# Side-chain changes in a minibinder against an aldolase

The target is 2,4-dihydroxyhept-2-ene-1,7-dioic acid aldolase from Rhodobacterales.

Target sequence: MTMTQTGTFRTPNASRYLQQLCKHFEHKIAVDYDDRKGKAALPSGEATLAASDEALTVTVSAEDDPGLERARFIVDDHLKRFAFREDCQGMDWRAD

Starting minibinder: NEEEEEEEENSDFKLLLSLPLEGGYSLNVYERPSPRKGYRKLAIVLKDKDGEPVGYDSAEQPADQPVTGEMIARFYEKVMEDKKRFDAF

Predicted complex (target, then binder):
């Protein structure tokens, strides 16, 4: 049973962060992306990324709650580094 | 566009020190205001040879407290530990 969860980070720099995340991840996993959309085969399951002029949106997937938690952590941990100038503390993950 | 210049124009971030490391890496400590009066926030960023942030740590301290060599050593350990997680993914 595949579970998903979507997080949002409001920023005018969403496209830059999407590309930074995807460029970093493609060293280790399968990634396909452009300046507005991305897909990354995280260990837990596929993650999709979308960049608008106002926000970065990421949907992670997993087969169980621990997997979903790890996927959220991977995304948050990396985004905080790239977005340190905005004092990013991670994404706003919506409850399912 | 102002790639490097955005750092200079961002009044909320002030570079306190930049230590070059092996392999073109650098350890960078930035100061920014804290909402807590009398305090400052520190952003500690390990950058690779291309300037990409690859390790991160943060701290808060009294605004008049200097960044000591002992603190730098702890910052280095923390960002290198963080980089190991980053490199793991």
């Amino acid at each position: 049973m595949t579970m998903t969860q979507t997080g949002t980070f409001r920023t005018p720099n969403a496209s830059r962060y999407l590309q930074q995340l995807c460029k970093h991840f493609e060293h280790k996993i399968a990634v396909d992306y452009d300046d507005r959309k991305g897909k990354a085969a995280l260990p837990s399951g596929e993650a999709t990324l979308a960049a608008s002029d106002e926000a970065l949106t990421v949907t992670v997937s997993a087969e169980d709650d621990p997997g979903l938690e790890r996927a959220r952590f991977i995304v948050d941990d990396h985004l905080k580094r790239f977005a340190f100038r905005e004092d990013c503390q991670g994404m706003d993950w919506r409850a399912d | 566009n102002e790639e490097e210049e955005e750092e200079e124009e961002n009044s909320d971030f002030k570079l306190l020190l930049s230590l070059p490391l092996e392999g073109g890496y650098s350890l960078n400590v930035y100061e920014r205001p804290s909402p807590r009066k009398g305090y400052r926030k520190l952003a500690i960023v390990l950058k690779d040879k291309d300037g990409e942030p690859v390790g991160y740590d943060s701290a808060e301290q009294p605004a008049d407290q200097p960044v000591t060599g002992e603190m730098i050593a702890r910052f280095y350990e923390k960002v290198m530990e963080d980089k190991k997680r980053f490199d793991a993914f």

All structures and effects on binding described here are computed, not measured.

## 1. Gly55Leu and Phe89Leu

As modelled, Gly55Leu with Phe89Leu is a loss for binding, so the starting sequence remains the working design. Binder Gly55 only grazes target Arg81, while the terminal Phe89 rests in a hydrophobic patch of target Phe25, Ile29, Leu42, Pro43 and Ile74. The candidate has no reliable placement, and neither change can be singled out.

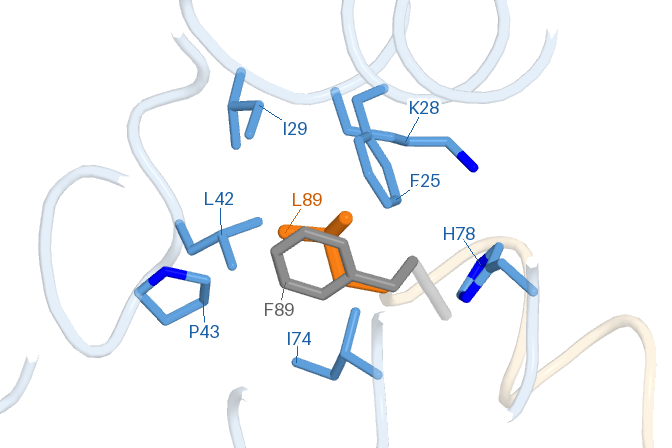
Phe89Leu beside target Phe25, Ile29 and Ile74, with the old side chain gray, the new one orange and target residues blue. Throughout, dashed lines are the polar contacts of just the one model drawn; only those that persist from model to model count as bonds in the text.

## 2. Asn10Leu, Arg32Ile, Val54Thr and Phe86Tyr

Should Asn10Leu, Arg32Ile, Val54Thr and Phe86Tyr be made, recognition of the target is predicted to deteriorate sharply. Binder Asn10 and Val54 are peripheral, whereas Arg32 lies against target Asp87, and Phe86 sits among target His24, His78, Arg81 and Phe82. The new contacts are too uncertain to explain the drop, and all four changes are discarded.

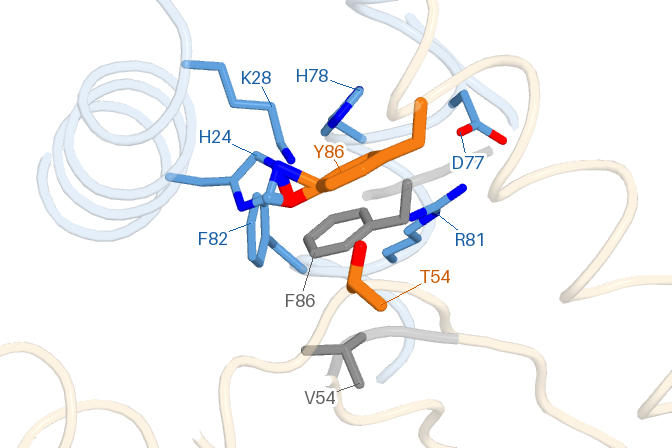
Phe86Tyr and Val54Thr, with target His24, His78, Arg81 and Phe82.

## 3. Val45Trp

Predicted affinity after Val45Trp stands far below that of the working design. Val45, on the binder's third strand, touches target Phe84. No dependable pose emerges with tryptophan, whose bulk may take the room that the target's ring needs. Valine stays.

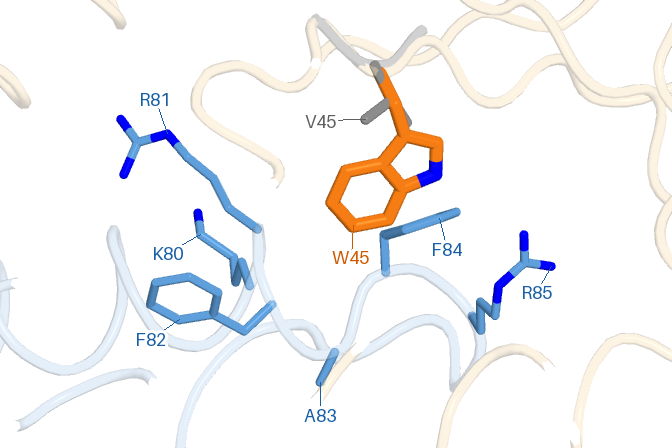
Val45Trp laid onto the earlier design's pose, near target Arg81 and Phe84.

## 4. Asp82Tyr

Asp82Tyr is a predicted loss for binding. Asp82, on the binder's second helix, forms a salt bridge and a backbone hydrogen bond with target Arg81, although it also lies near the like-charged target Asp77. The candidate's pose is uncertain, but losing the bridge plausibly costs more than relieving the repulsion gains. Aspartate stays.

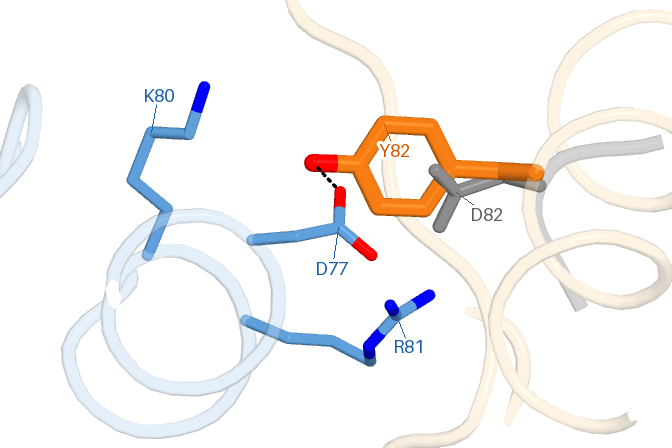
Asp82Tyr with target Asp77, Lys80 and Arg81.

## 5. Phe13Tyr, Tyr30Asp, Arg32Tyr and Phe86Gln

With Phe13Tyr, Tyr30Asp, Arg32Tyr and Phe86Gln, recognition is expected to deteriorate greatly, and none is kept. Binder Phe13 and Tyr30 both meet target Phe84. Replacing the interface rings at binder positions 30 and 86 with polar groups probably removes packing, though there is no trustworthy pose to confirm it.

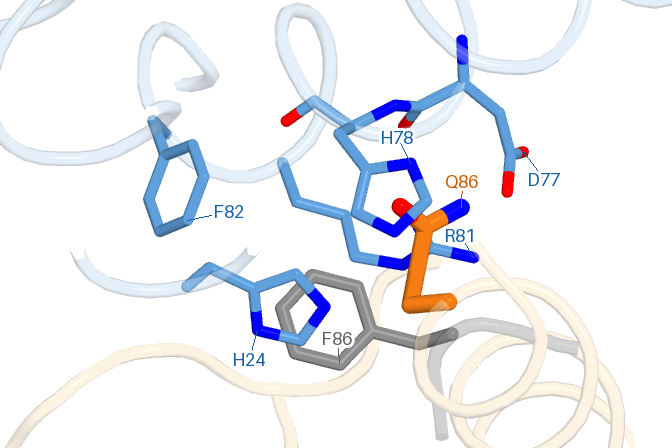
Phe86Gln laid onto the earlier design's pose, among target His24, His78, Arg81 and Phe82.

## 6. Lys41Arg, Val45Tyr, Tyr56Val and Arg85Trp

Computed affinity after Lys41Arg, Val45Tyr, Tyr56Val and Arg85Trp stands far below that of the working design, which is retained. Binder Lys41 and Arg85 form salt bridges with target Asp87 and Asp77 respectively, while Val45 and Tyr56 flank target Phe84. The candidate cannot be placed reliably. Crowding at position 45 and the lost charge at 85 are both possible causes.

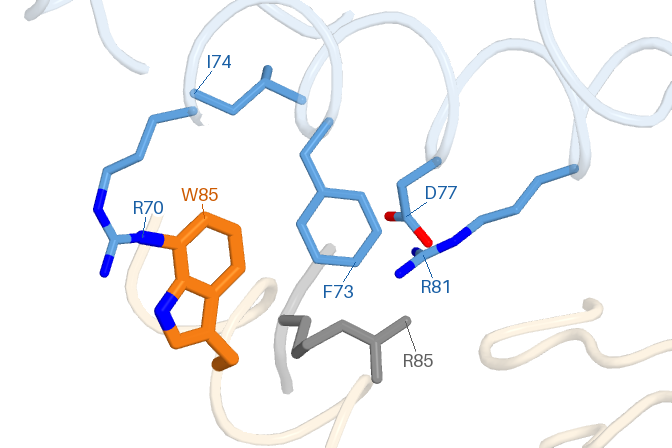
Arg85Trp with target Phe73, Asp77 and Arg81.

## 7. Glu7Phe and Phe89Leu

By prediction, Glu7Phe with Phe89Leu makes little difference to binding, and the pair is not adopted. Binder Glu7 has no steady contact, whereas Phe7 reaches target Arg16 and Arg85. Leu89 stays in the hydrophobic patch but exchanges target Leu42 and Pro43 for Lys28. Gains and losses may cancel, and this tolerance of leucine casts suspicion on Gly55Leu in the first candidate.

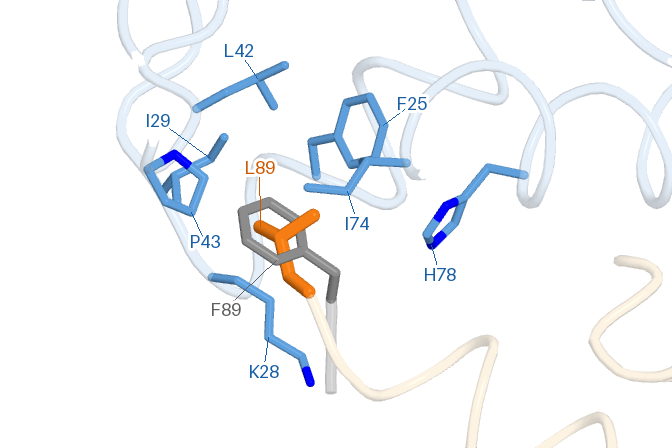
Phe89Leu with target Phe25, Lys28, Ile29 and Ile74.

## 8. Asp87Tyr

Should Asp87Tyr be made in the binder, recognition is predicted to deteriorate severely. This second-helix aspartate has a backbone hydrogen bond to target Lys28, which alone does not explain the result. Its negative charge may suit the nearby lysine, but the candidate yields no clear pose to check. The change is dropped.

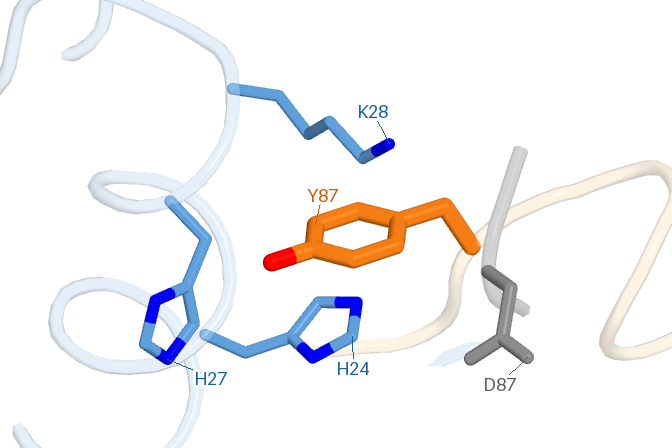
Asp87Tyr laid onto the earlier design's pose, near target His24, His27 and Lys28.

## 9. Phe13Glu

Modelled affinity after Phe13Glu stands below that of the working design, so Phe13 remains. This binder loop residue leans on target Phe84 and Arg85. Glutamate could in principle pair with the arginine, but no convincing complex appears, suggesting that nonpolar contact matters more here.

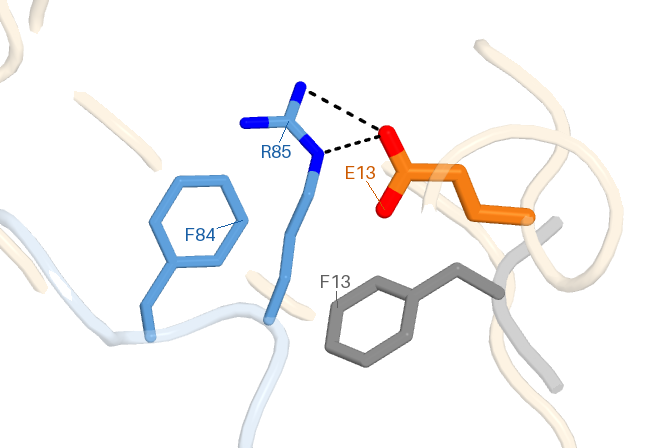
Phe13Glu with target Phe84 and Arg85.

## 10. Tyr30Phe, Arg32Asn, Lys47Glu and Arg85Tyr

Together, Tyr30Phe, Arg32Asn, Lys47Glu and Arg85Tyr are a computed loss for binding and are set aside. Reversing the charge of binder Lys47 should ease repulsion from target Arg85, but replacing the binder's own Arg85 removes its salt bridge to target Asp77. With the pose unresolved, these effects cannot be separated.

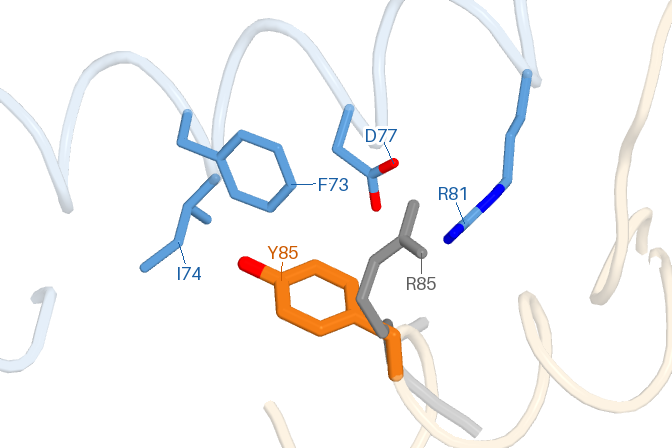
Arg85Tyr with target Phe73, Asp77 and Arg81.

## 11. Glu6Asp, Phe13Trp, Phe86Gln and Phe89Thr

With Glu6Asp, Phe13Trp, Phe86Gln and Phe89Thr, recognition is expected to deteriorate steeply, and the working design stands. Binder Glu6 has no lasting target contact, but all three phenylalanines do. Although the new arrangement is uncertain, smaller polar residues at 86 and 89 would probably leave their neighbouring sites poorly filled.

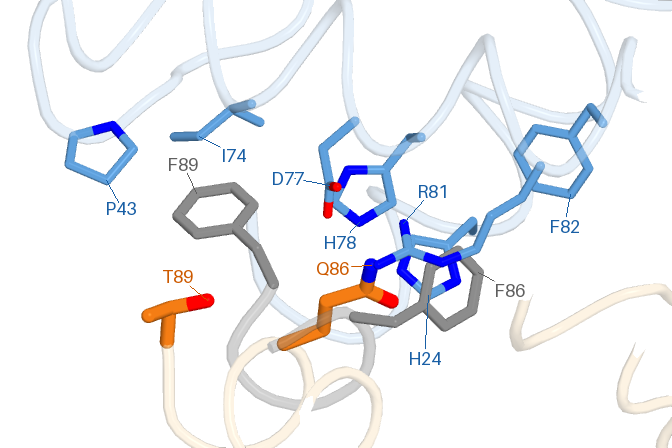
Phe86Gln and Phe89Thr laid onto the earlier design's pose, with target His24, Pro43, Ile74 and His78.

## 12. Phe13Leu and Lys47Phe

Predicted affinity after Phe13Leu and Lys47Phe stands far above that of the working design, and both are carried forward. Leu13 preserves the contacts with target Phe84 and Arg85. Phe47 replaces a positive charge near target Arg85 with a ring against target Phe84, and binder Arg32 gains a hydrogen bond to the Phe84 backbone. Relief of repulsion is a plausible contributor, though neither change is tested alone.

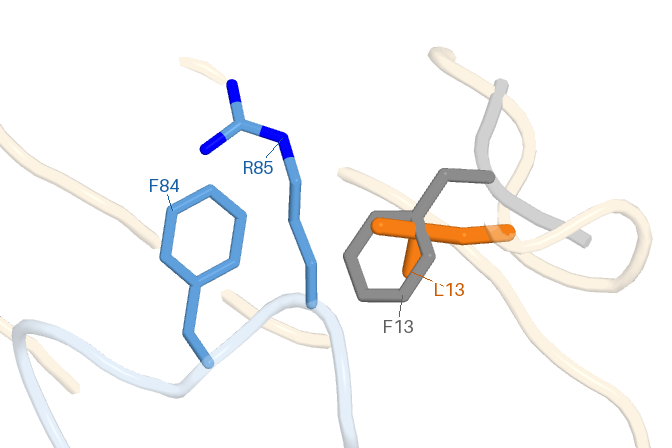
Phe13Leu with target Phe84 and Arg85.

## 13. Tyr56Phe and Asp82Val

As modelled, Tyr56Phe with Asp82Val is a large loss for binding, and neither is kept. Phe56 still meets target Arg81 and Phe84 and adds Lys80. Val82 touches target Phe73 but gives up the salt bridge to Arg81. Binder Arg85 also loses its bridge to target Asp77, and binder Glu52 its hydrogen bond to target Gln20. The extra packing apparently cannot replace these polar links.

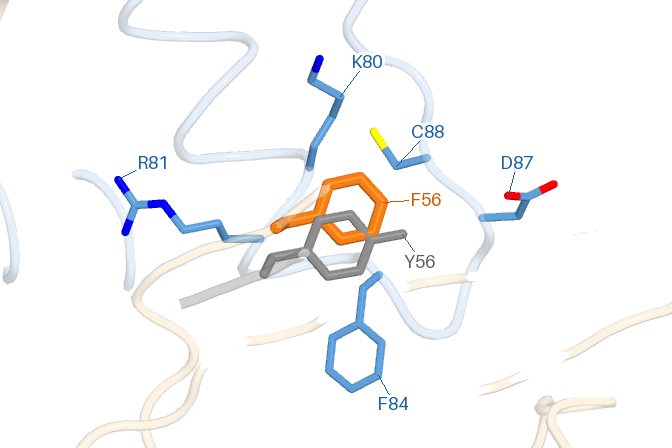
Tyr56Phe with target Lys80, Arg81 and Phe84.

## 14. Phe86Tyr

Should Phe86Tyr be made, recognition is predicted to improve, and the change joins the working design. The ring keeps its place among target His24, His78, Arg81 and Phe82 and adds a hydrogen bond to His24, the likely source of the gain. The second candidate's drop therefore probably comes from its other changes.

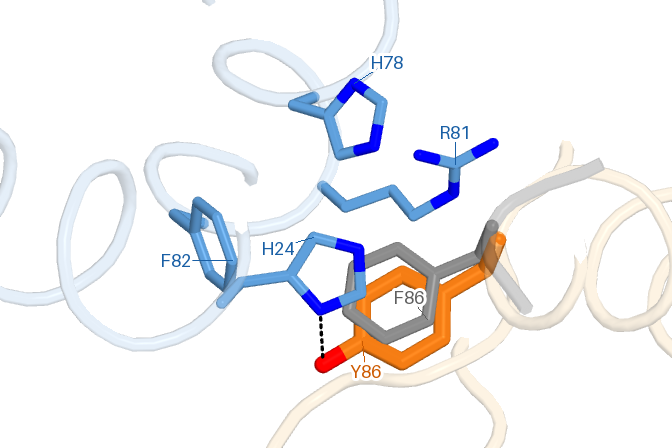
Phe86Tyr with target His24, His78, Arg81 and Phe82.

## 15. Ser11Gly, Arg32Met, Met80Gln and Tyr86Phe

Computed affinity after Ser11Gly, Arg32Met, Met80Gln and Tyr86Phe stands far below that of the working design, so all are discarded. Met32 still touches target Asp87 but cannot donate arginine's hydrogen bonds to the backbone of target Phe84 and Arg85. Phe86 gives up the side-chain bond to target His24. Both losses may contribute, while binder positions 11 and 80 have little or no target contact.

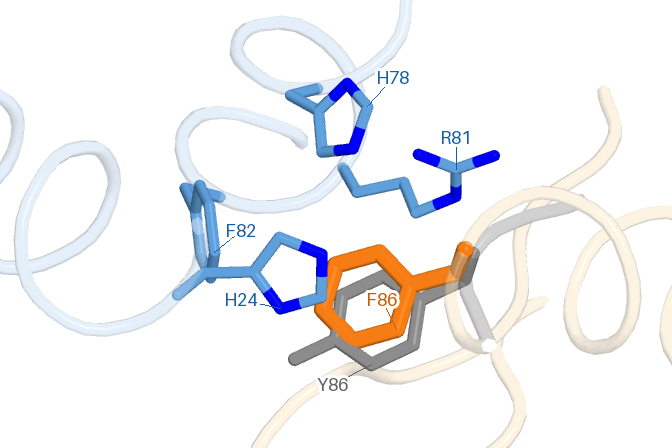
Tyr86Phe with target His24, His78, Arg81 and Phe82.

## 16. Phe47Val and Phe89Leu

Phe47Val with Phe89Leu is essentially a non-event for predicted binding, and both phenylalanines stay. Val47 no longer reaches target Phe84. Leu89 loses target Ile29 and Leu42 but gains backbone hydrogen bonds with target His24 and His78. Unless the changes offset each other, removing lysine from position 47 may matter more than supplying a ring.

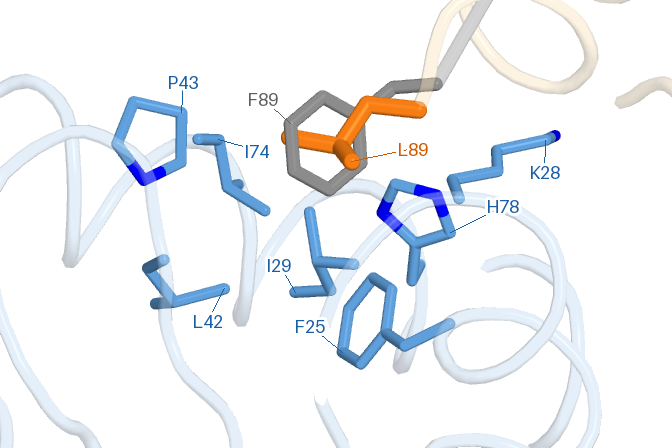
Phe89Leu with target Phe25, Lys28, Pro43, Ile74 and His78.

## 17. Arg32Lys and Tyr86His

With Arg32Lys and Tyr86His, recognition is expected to deteriorate, and the pair is dropped. Lys32 trades the bonds to the target backbone for a salt bridge with target Asp87, while binder Lys41 loses its own bridge to that residue. His86 keeps its packing partners and adds hydrogen bonds with target His78 and Arg81. The contacts point toward position 32, although histidine's smaller ring could also carry a cost.

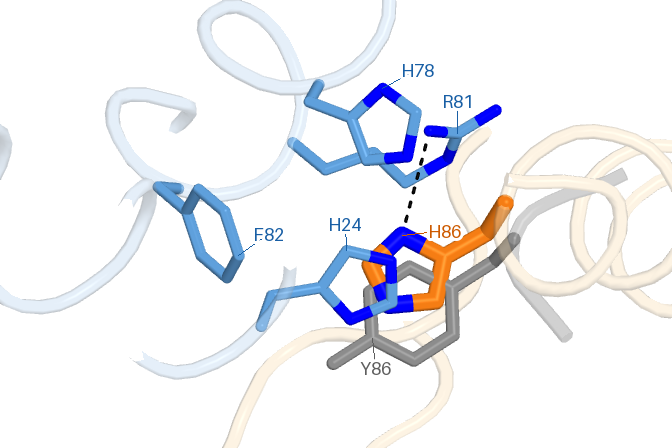
Tyr86His with target His24, His78, Arg81 and Phe82.

## 18. Asp12Asn, Gly23Asp, Tyr39Trp and Tyr56Leu

Modelled affinity after Asp12Asn, Gly23Asp, Tyr39Trp and Tyr56Leu stands above that of the working design, and all four are adopted. Leu56 leaves target Phe84 and lies against target Lys80 and Arg81, whose long aliphatic stems can suit leucine. The other new residues have no steady target contact, so the source of the gain remains open.

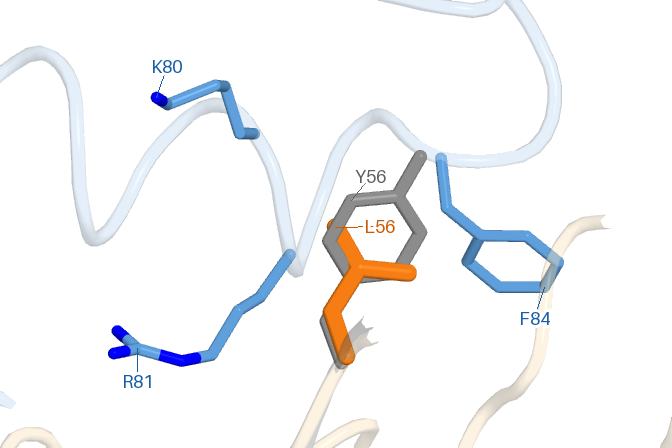
Tyr56Leu with target Lys80, Arg81 and Phe84.

## 19. Leu13Trp

Leu13Trp is a predicted loss for binding, so leucine stays. Trp13 hydrogen-bonds to the backbone of target Phe84 and Arg85, but binder Arg32 loses those same bonds and pairs with target Asp87 instead. Position 13 also stops packing against Phe84. The indole seems to displace a useful neighbour while giving up a nonpolar contact.

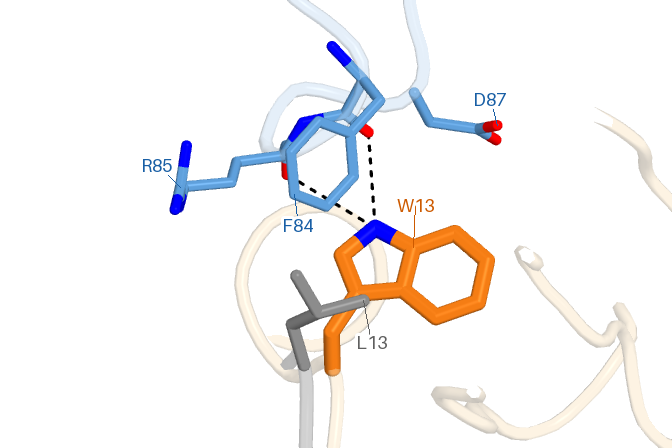
Leu13Trp with target Phe84, Arg85 and Asp87.

## The resulting design

The best design overall is candidate 18, predicted to bind far better than the start and with a confidently modelled interface. It carries Asp12Asn, Phe13Leu, Gly23Asp, Tyr39Trp, Lys47Phe, Tyr56Leu and Phe86Tyr.

Final sequence: NEEEEEEEENSNLKLLLSLPLEDGYSLNVYERPSPRKGWRKLAIVLFDKDGEPVGLDSAEQPADQPVTGEMIARFYEKVMEDKKRYDAF

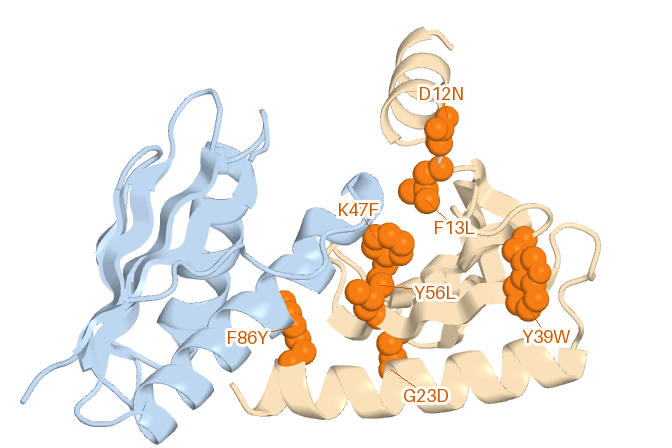
The whole final complex, with the target pale blue, the binder pale orange and side chains that differ from the start as orange spheres.

## What the target wants

The predictions favor enclosing target Phe84 with binder Leu13, Tyr30, Val45, Pro53 and a nonpolar residue at 47. At the binder's C-terminal end, they favor Tyr86, which both packs and hydrogen-bonds to target His24, and a hydrophobic residue at 89, where leucine appears tolerable in place of phenylalanine.

The favored designs also keep their polar links: binder Arg32 to the target backbone, and binder Lys41, Asp82 and Arg85 to target Asp87, Arg81 and Asp77 respectively.

Single changes argue against tryptophan at binder positions 13 and 45, glutamate at 13, and tyrosine at 82 or 87. Combined changes suggest, less firmly, avoiding lysine at 47, glutamine at 86 and the replacement of Arg32.